# Fitting a minibinder to a bacterial glycosyl transferase domain

How can a small protein cover exposed hydrocarbon while satisfying the charges and backbone groups beside it? That is the problem posed by this site on a bacterial glycosyl transferase family 28 C-terminal domain-containing protein, where leucine-rich helices meet polar loops. All structures and outcomes here come from computation, with nothing measured at the bench.

Target sequence: MVFVTIGNATQGFSRLLGAVDRLAGQGYFAGDPVLVQSGSNSNFPTAHCIQIPFLSMEGFLAKIIEADLVITHAGAGTLLHVLLAGKVPVVMPRRRKYGELIDDHQLELVEVLAVEGRIIPALEPADLPSAIARARRQLQYGKANPSSCLVSLVGKAIDDLIERAK

Starting binder, 88 residues: DIIDKLIKALKDLKEKYKDNKDIYVLLTAIYNYSKDFKYYYKDEDDEEKEKKAEELYDYVKNNLTTDDVDIENLFDAIFLMAEFFWFI

Structure prediction before any mutation:
């Protein structure tokens, strides 16, 4: 299963959704289900993906664990949870030049994490095929070596949420 | 605006600690949360968002602008934001 997320927030990300839907339509995922957490982009038509507008925290974490491939926006919360699950995601940052954010702060986070080998950047839709192939190769040979900081962060966040749900 | 004060404080801290990889990564994450939150806060009126922004700003002001930044305090700041905005 391929899990694609742009978060639950109000920010759209049609550039990523459109690219993933086109790849799915071209048979790039070989019939694997492509699940998309579309958030505020739930009105964006997709022909080849299963859209899930919103997930609970537990549902979100379950999809990350189930996925063979994670393709995601560069939200810091989303990335931290994916990395703590031991996945190396393909990450497209939102960009100022496409009107997706006020500035390129998501690009900065992607650059910092990519240098550490923790994510695979796909800055443009054309980068997705090679980024996905690289992500699948890294999954075969092992998970990213998470820093102690990142591992602790998601574990603590999960424990806090479980405690407060009582 | 309290969110703008938080973003500026985090930017100054990122510059101060740019040679400490682990602290810089965590500060960059908190900075990214704050920038994305400013975008969403401007479009939505939510008392809990405002309360969490104030808690994070007070935390940064009181605990992260000292001479030494404690990694545990950076994680506490991230958890304050992640509790309500884990999907950002």
């Amino acid at each position: 299963m391929v899990f694609v997320t742009i978060g639950n927030a109000t920010q759209g990300f049609s550039r990523l959704l459109g690219a993933v839907d086109r790849l799915a339509g071209q048979g790039y995922f070989a019939g694997d289900p492509v699940l998309v957490q579309s958030g505020s982009n739930s009105n964006f038509p997709t022909a080849h993906c299963i859209q899930i507008p919103f997930l609970s925290m537990e549902g979100f974490l379950a999809k990350i664990i189930e996925a063979d491939l994670v393709i995601t926006h560069a939200g810091a919360g989303t990335l931290l949870h994916v990395l703590l699950a031991g996945k190396v995601p393909v990450v497209m940052p939102r960009r100022r030049k496409y009107g997706e954010l006020i500035d390129d702060h998501q690009l900065e986070l992607v650059e910092v994490l990519a240098v550490e080998g923790r994510i695979i950047p796909a800055l443009e839709p054309a980068d997705l095929p090679s980024a996905i192939a690289r992500a699948r190769r890294q999954l075969q040979y092992g998970k990213a070596n998470p820093s102690s900081c990142l591992v602790s962060l998601v574990g603590k966040a999960i424990d806090d949420l479980i405690e407060r749900a009582k | 605006d309290i969110i703008d004060k938080l973003i500026k404080a985090l930017k100054d801290l990122k510059e101060k600690y740019k040679d400490n990889k682990d602290i810089y990564v965590l500060l960059t994450a908190i900075y990214n949360y704050s920038k994305d939150f400013k975008y969403y806060y401007k479009d939505e009126d939510d008392e809990e968002k405002e309360k969490k922004a104030e808690e994070l700003y007070d935390y940064v002001k009181n605990n992260l602008t000292t001479d030494d930044v404690d990694i545990e305090n950076l994680f506490d700041a991230i958890f304050l934001m992640a509790e309500f905005f884990w999907f950002i």

Each variant is compared with the current lead, initially this starting binder. Numbered residues belong to the binder unless attributed to the target.

## Variant 1

Problem: What happens when D22S, D36S and E83Q neutralize three acids?

Solution: The predicted effect is strongly negative, with no reliable pose. In the lead, Asp22 touches target Cys149, Asp36 hydrogen-bonds to target His105, and Glu83 has no steady partner. Serine may be too short to reach the histidine.

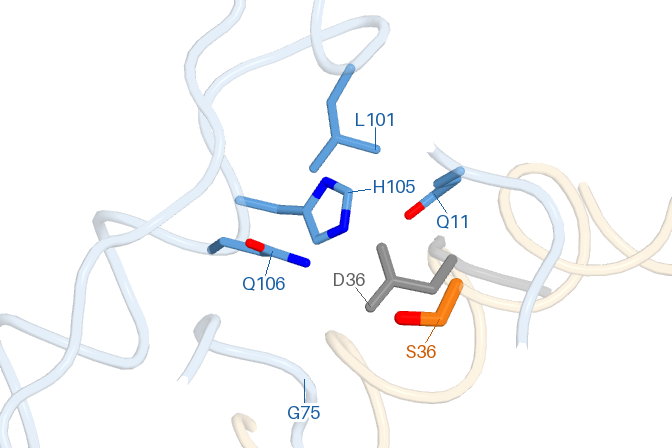
D36S, overlaid on the earlier pose near target His105 and Gln106, with the old side chain gray, the new orange and target residues blue. Dashes in these pictures mark polar contacts in a single prediction; the text counts only contacts that most of the models share.

## Variant 2

Problem: How do T28N, Y40L and F79E fare?

Solution: They are strongly disfavored by the calculation, which cannot place the binder confidently. Thr28 lies against target Glu108 and Leu109, Tyr40 against target Ala9 and Gln11, and Phe79 against target Ala157. Losing two rings and a methyl group plausibly weakens that packing.

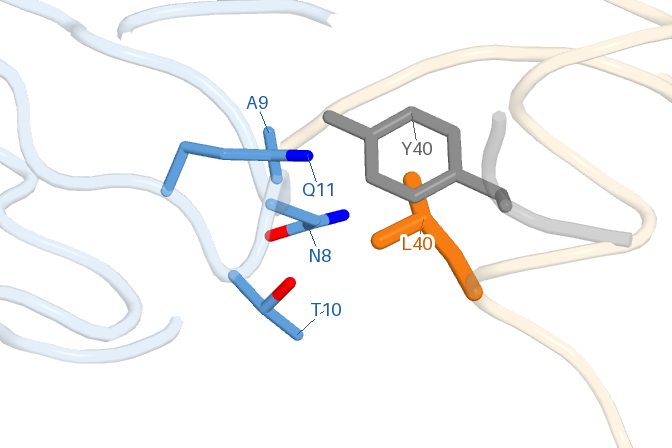
Y40L near target Ala9 and Gln11.

## Variant 3

Problem: What do the aliphatic replacements T65V, F75L and I88L do?

Solution: They are predicted to be harmless, and the lead stays. Position 65 still lacks a steady partner. Leu75 keeps target Leu153 and adds Val154 and Ala157. Leu88 retains backbone hydrogen bonds to target Gly77 and Thr78, which need no particular side chain.

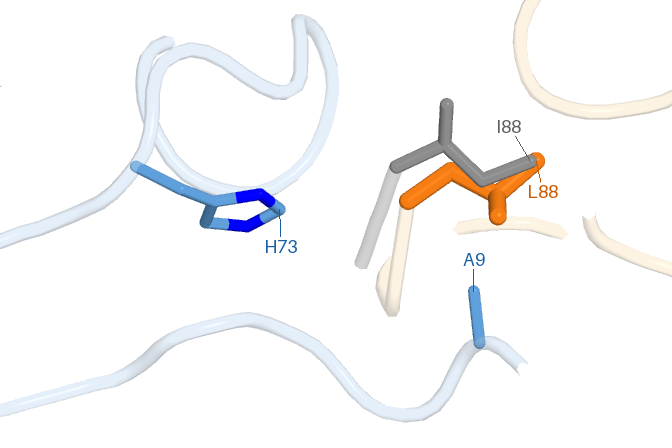
I88L near target Ala9 and His73.

## Variant 4

Problem: What follows from replacing four aromatics through Y33I, Y39G, F79T and F87T?

Solution: The change is computed to be unfavorable, and the pose becomes uncertain. The four rings cover, respectively, target Ala76 and Gly77, Gln11 and Ile102, Ala157, and Asn8. Smaller residues probably leave gaps, though no single loss can be blamed.

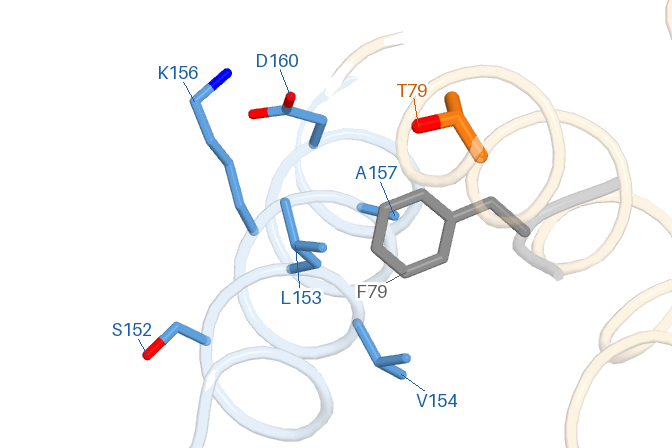
F79T near target Leu153 and Ala157.

## Variant 5

Problem: What is the effect of adding polar groups through F79Y and F87N?

Solution: The calculation is indifferent, so the lead stays. On the helix, Tyr79 trades target Ala157 for Leu161. In the tail, Asn87 only grazes target Asn8, suggesting that the original ring contributes little there.

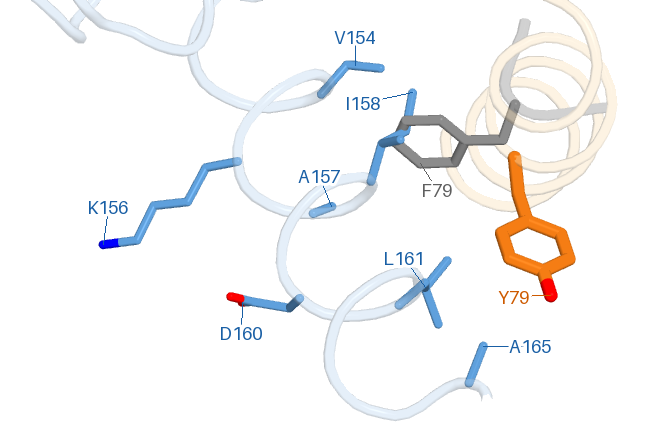
F79Y near target Ala157 and Leu161.

## Variant 6

Problem: How does the binder respond to T28V and F79L?

Solution: The pair is predicted to be helpful and becomes the current lead. Valine swaps threonine's hydroxyl for a methyl, keeping target Glu108 and Leu109 while adding Val112, a sensible match for a greasy helix face. Leu79 retains target Ala157. Elsewhere, Asp36 gains a hydrogen bond to the backbone of target Ala76, and Glu83 touches target Leu161.

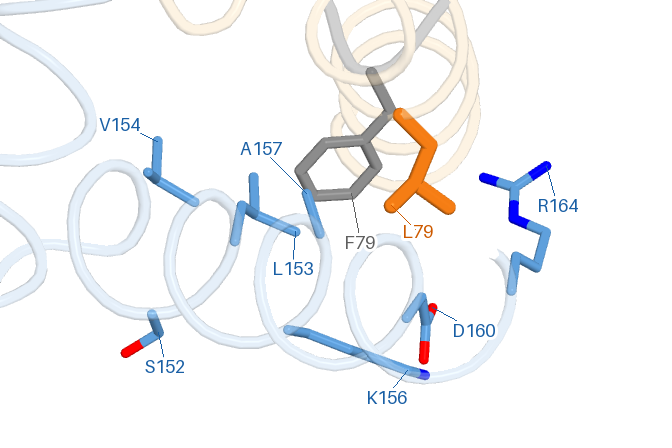
F79L near target Leu153 and Ala157.

## Variant 7

Problem: What comes of K14G with V28Y?

Solution: The pair is computed to be very unfavorable, leaving no dependable pose. Glycine removes the salt bridge from Lys14 to target Glu108. Tyrosine may also be too bulky for valine's place against target Leu109 and Val112.

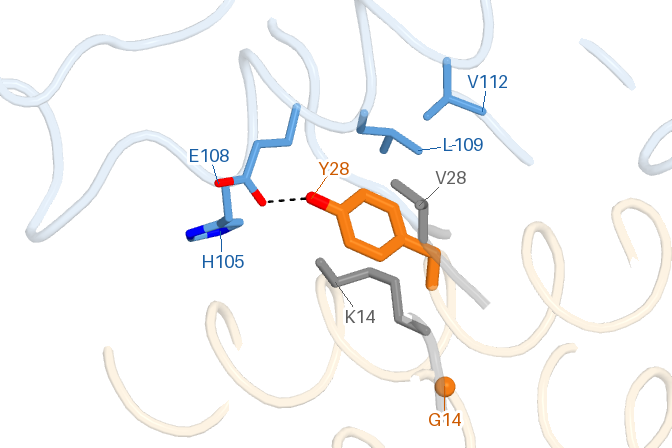
V28Y and K14G near target Glu108, Leu109 and Val112.

## Variant 8

Problem: How do V28T, Y33H, D43L and F85L act together?

Solution: Their predicted effect is sharply negative, with the placement unresolved. Tyr33 covers target Ala76, Gly77 and Leu80, which histidine may do less well. Leucine cannot reproduce Asp43's hydrogen bond to target Thr10, while Phe85 only brushes target Gly77. Threonine 28 works in the starting pose, so it seems an unlikely sole cause.

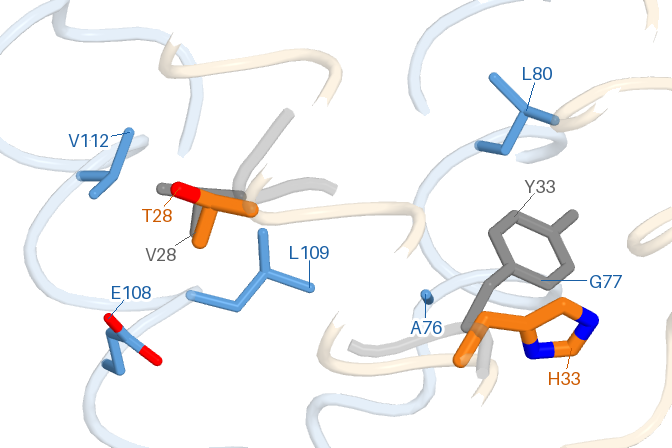
V28T and Y33H near target Ala76, Leu80 and Leu109.

## Variant 9

Problem: What is the net result of A29M, N32A and L79D?

Solution: It is computed to be neutral, and the lead stays. Ala29 scarcely meets the target, whereas methionine reaches target Leu80 and Leu113. Ala32 keeps target Leu109 but loses the backbone hydrogen bond to target His105. Asp79 exchanges packing on target Ala157 for a salt bridge to target Arg164. Gains and losses may cancel.

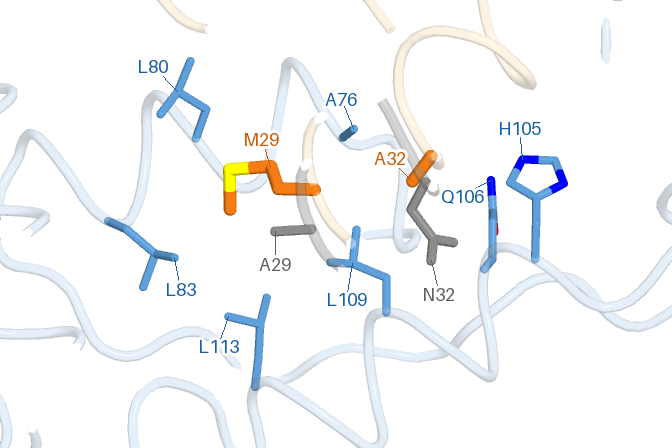
N32A and A29M near target Leu80, His105 and Leu113.

## Variant 10

Problem: What do the flexible side chains of D22E and F75M bring?

Solution: They are predicted to be harmless, without displacing the lead. Glu22 reaches target Cys149, and Met75 adds target Lys156 to Leu153 and Ala157. Meanwhile, Lys21 loses its salt bridge to target Glu116, possibly offsetting the extra packing.

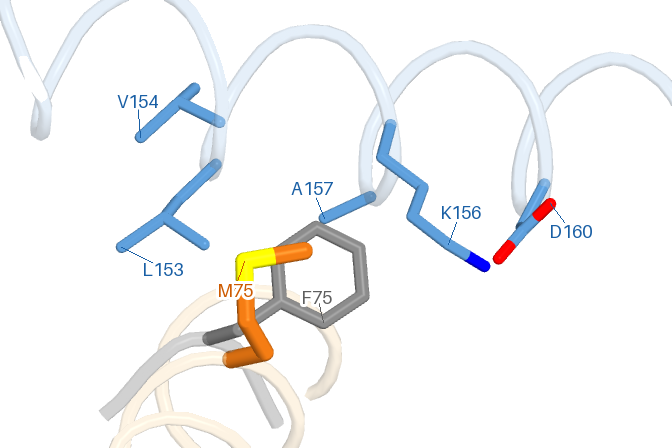
F75M near target Leu153, Lys156 and Ala157.

## Variant 11

Problem: How are N32E, K35Y and F75Y received?

Solution: The calculation disfavors them and settles on no trustworthy pose. Tyr35 cannot replace lysine's salt bridge to target Asp103. Glu32 would bring negative charge near target Glu108, and Tyr75 a hydroxyl near target Leu153. Any of these could matter.

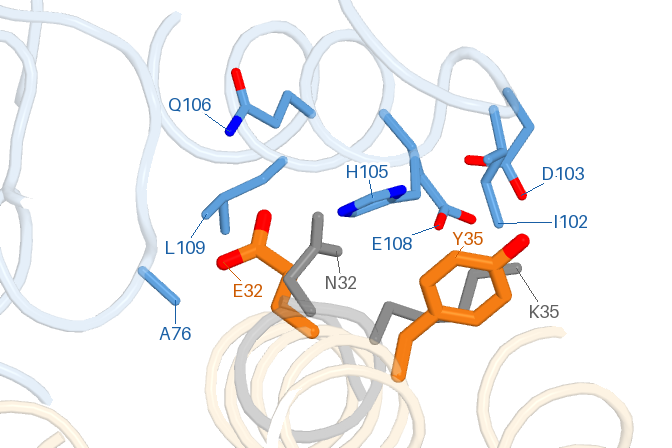
N32E and K35Y, overlaid on the earlier pose near target Asp103, His105 and Glu108.

## Variant 12

Problem: What happens when Y24R, A29F, W86G and F87Y redistribute the aromatic rings?

Solution: The predicted effect is positive, making this the current lead. Phe29 fills space that alanine leaves open, contacting target Ala76, Leu79, Leu80, Leu109 and Leu113. The pose shifts, and Gly86 gives up most of tryptophan's packing.

Tyr87 now covers target Met57 and Phe60, formerly Trp86's partners, along with Gly7, Asn8 and Gln37. It also hydrogen-bonds to target Thr78 and the backbone of target Leu55. Glycine may make room for this exchange. Arg24 largely relinquishes target Val112. No one mutation can take the credit.

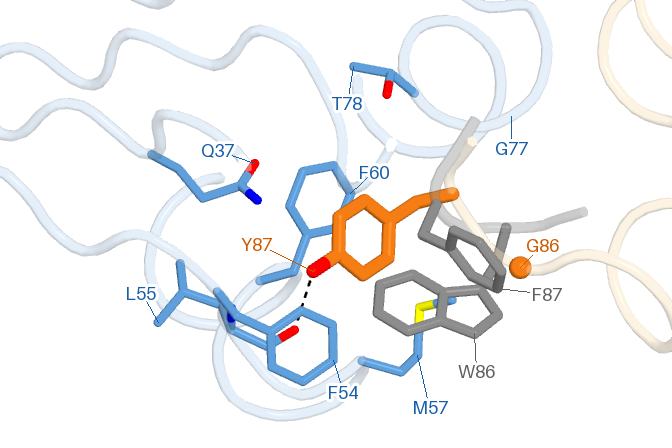
F87Y and W86G near target Gln37, Leu55, Met57 and Phe60.

## Variant 13

Problem: What results from D22Q with Y40M?

Solution: The pair is predicted to be harmful. Position 22 has no steady contact before or after, but Met40 loses tyrosine's packing on target Gln11 and Leu101. The pose shifts and Tyr87 leaves target Gly7 and Asn8, suggesting that Tyr40 helps position this end of the binder.

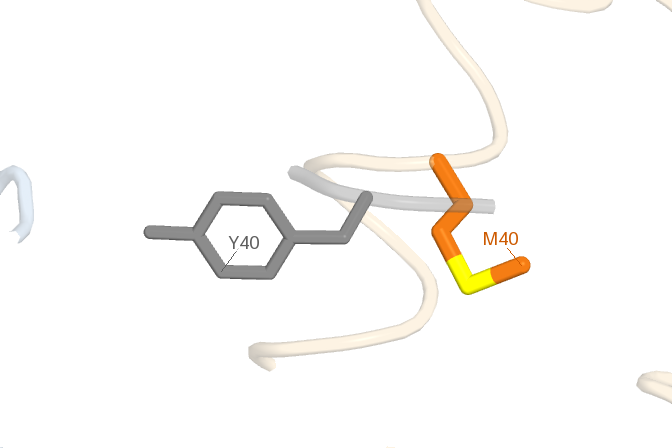
Y40M, with the old binder overlaid on the new pose and no target residue close enough to draw.

## Variant 14

Problem: How do the smaller side chains of F29L, N32A and F75L perform?

Solution: They are heavily disfavored by the calculation, with no clear pose. Ala32 cannot supply asparagine's hydrogen bonds to the backbone of target His105 and Gln106. However, N32A and F75L both appear in earlier neutral variants, so suspicion falls on leucine underfilling Phe29's pocket.

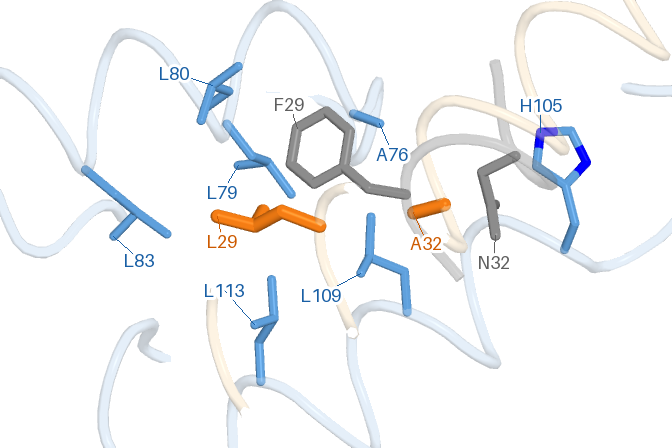
F29L and N32A near target Leu80, His105 and Leu109.

## Variant 15

Problem: Where do D22L and F29V take the design?

Solution: The predicted effect is severely negative, and no convincing pose emerges. Asp22 has no steady contact to lose, whereas valine probably cannot span target Leu79, Leu80 and Leu113 as Phe29 does. Since alanine serves in earlier designs, this dependence may be specific to the newer lead.

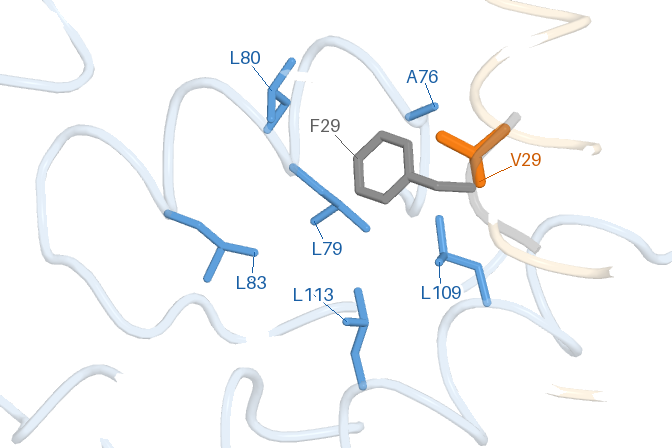
F29V near target Leu79, Leu80 and Leu113.

## Variant 16

Problem: What changes when K21H and K42H replace two lysines?

Solution: The swap is computed to be neutral, and the lead stays. His21 loses the salt bridge to target Glu116, while His42 keeps lysine's contact with target Thr10. A new bridge between Arg24 and target Glu108 may compensate.

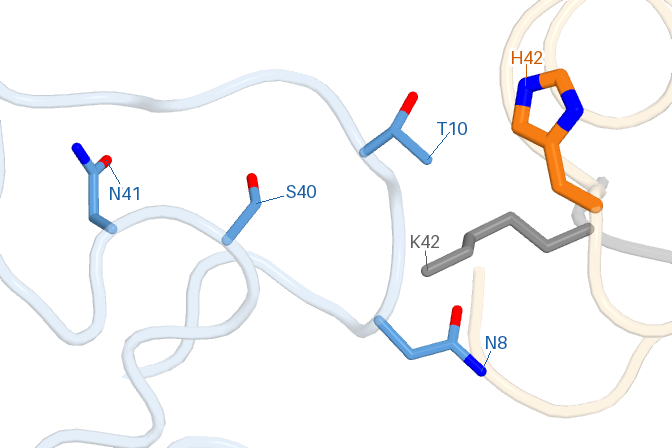
K42H near target Asn8 and Thr10.

## Variant 17

Problem: How does the interface take K14R and L26K?

Solution: The pair is predicted to be very harmful. Arg14 preserves the salt bridge to target Glu108 but loses the packing. Lys26 still touches target Leu153, probably paying to hold a charge beside hydrocarbon. Asp76 gains a bridge to target Arg164, yet Tyr87 loses contacts with target Gly7, Asn8 and Thr78.

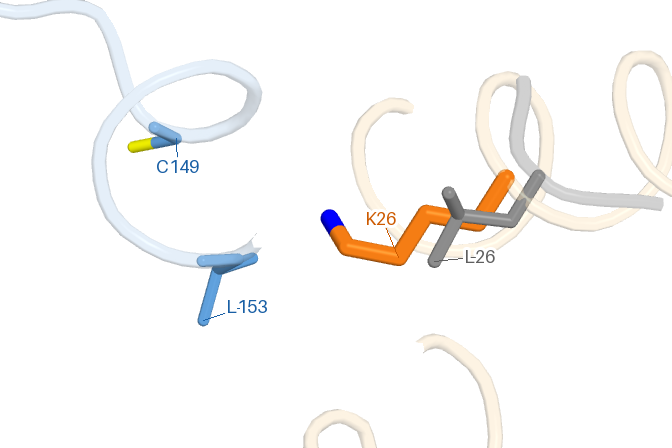
L26K near target Cys149 and Leu153.

## Variant 18

Problem: What do N32S, I78L and L79A do together?

Solution: They are favored by the calculation, giving a new lead. Ser32 keeps target Leu109 while surrendering asparagine's hydrogen bonds. Leu78 retains target Leu80 and adds Val154. Leu79 has no steady partner in the previous lead, but Ala79 meets target Ala157, Ile158 and Leu161, perhaps because a methyl lets the helices approach. Phe29 also gains target Leu83, and the binder's Leu80 gains target Leu161.

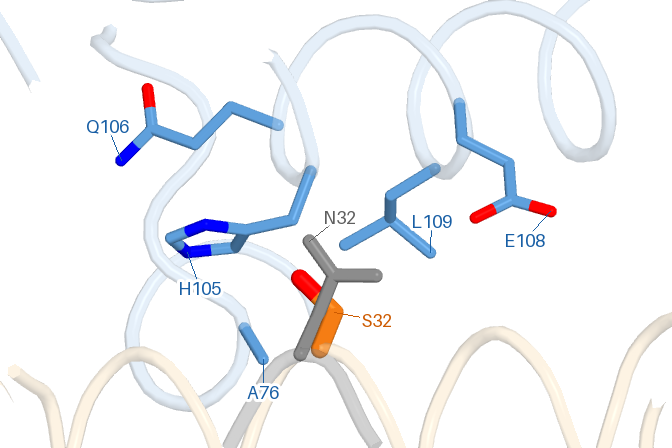
N32S near target His105, Gln106 and Leu109.

## What the target wants

Variant 18 is the best overall, carrying forward the changes from variants 6 and 12. Its modelled interface is confident, and it is computed to be far more favorable than the start.

Final binder: DIIDKLIKALKDLKEKYKDNKDIRVLLVFIYSYSKDFKYYYKDEDDEEKEKKAEELYDYVKNNLTTDDVDIENLFDALALMAEFFGYI

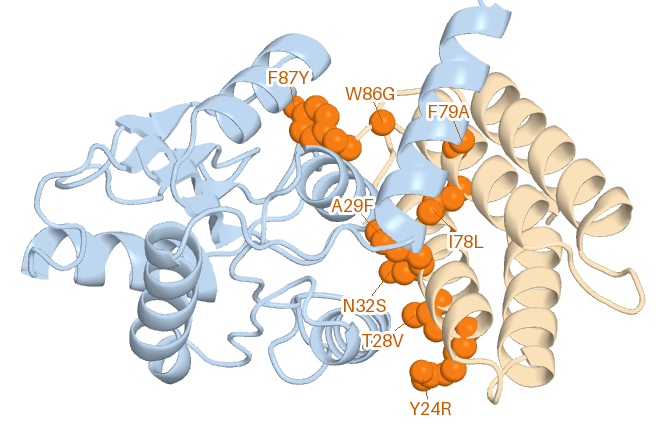
The final complex, target pale blue and binder pale orange, with side chains that differ from the start as orange spheres.

The predictions favor a hydrophobic center: Phe29 among the target's leucines, compact Val28 against target Leu109 and Val112, and nonpolar Leu26, Phe75, Leu78 and Ala79 along the target helix from Leu150 to Leu161. Position 79 accepts varied chemistry, and position 32 can do without its hydrogen bonds.

Toward the target's loops, they favor aromatic Tyr33 and Tyr40, and Tyr87 beside Gly86 for both packing and hydrogen bonding. Residue 88 contributes through its backbone. Around the edge, Lys14, Lys35 and Asp36 complement target Glu108, Asp103 and His105, while Lys21's salt bridge appears replaceable.

The calculations argue against shrinking Phe29 in this arrangement, putting bulk at 28 or charge at 26, and stripping the rim's rings or polar partners. Because every variant combines mutations, each of these preferences remains an inference.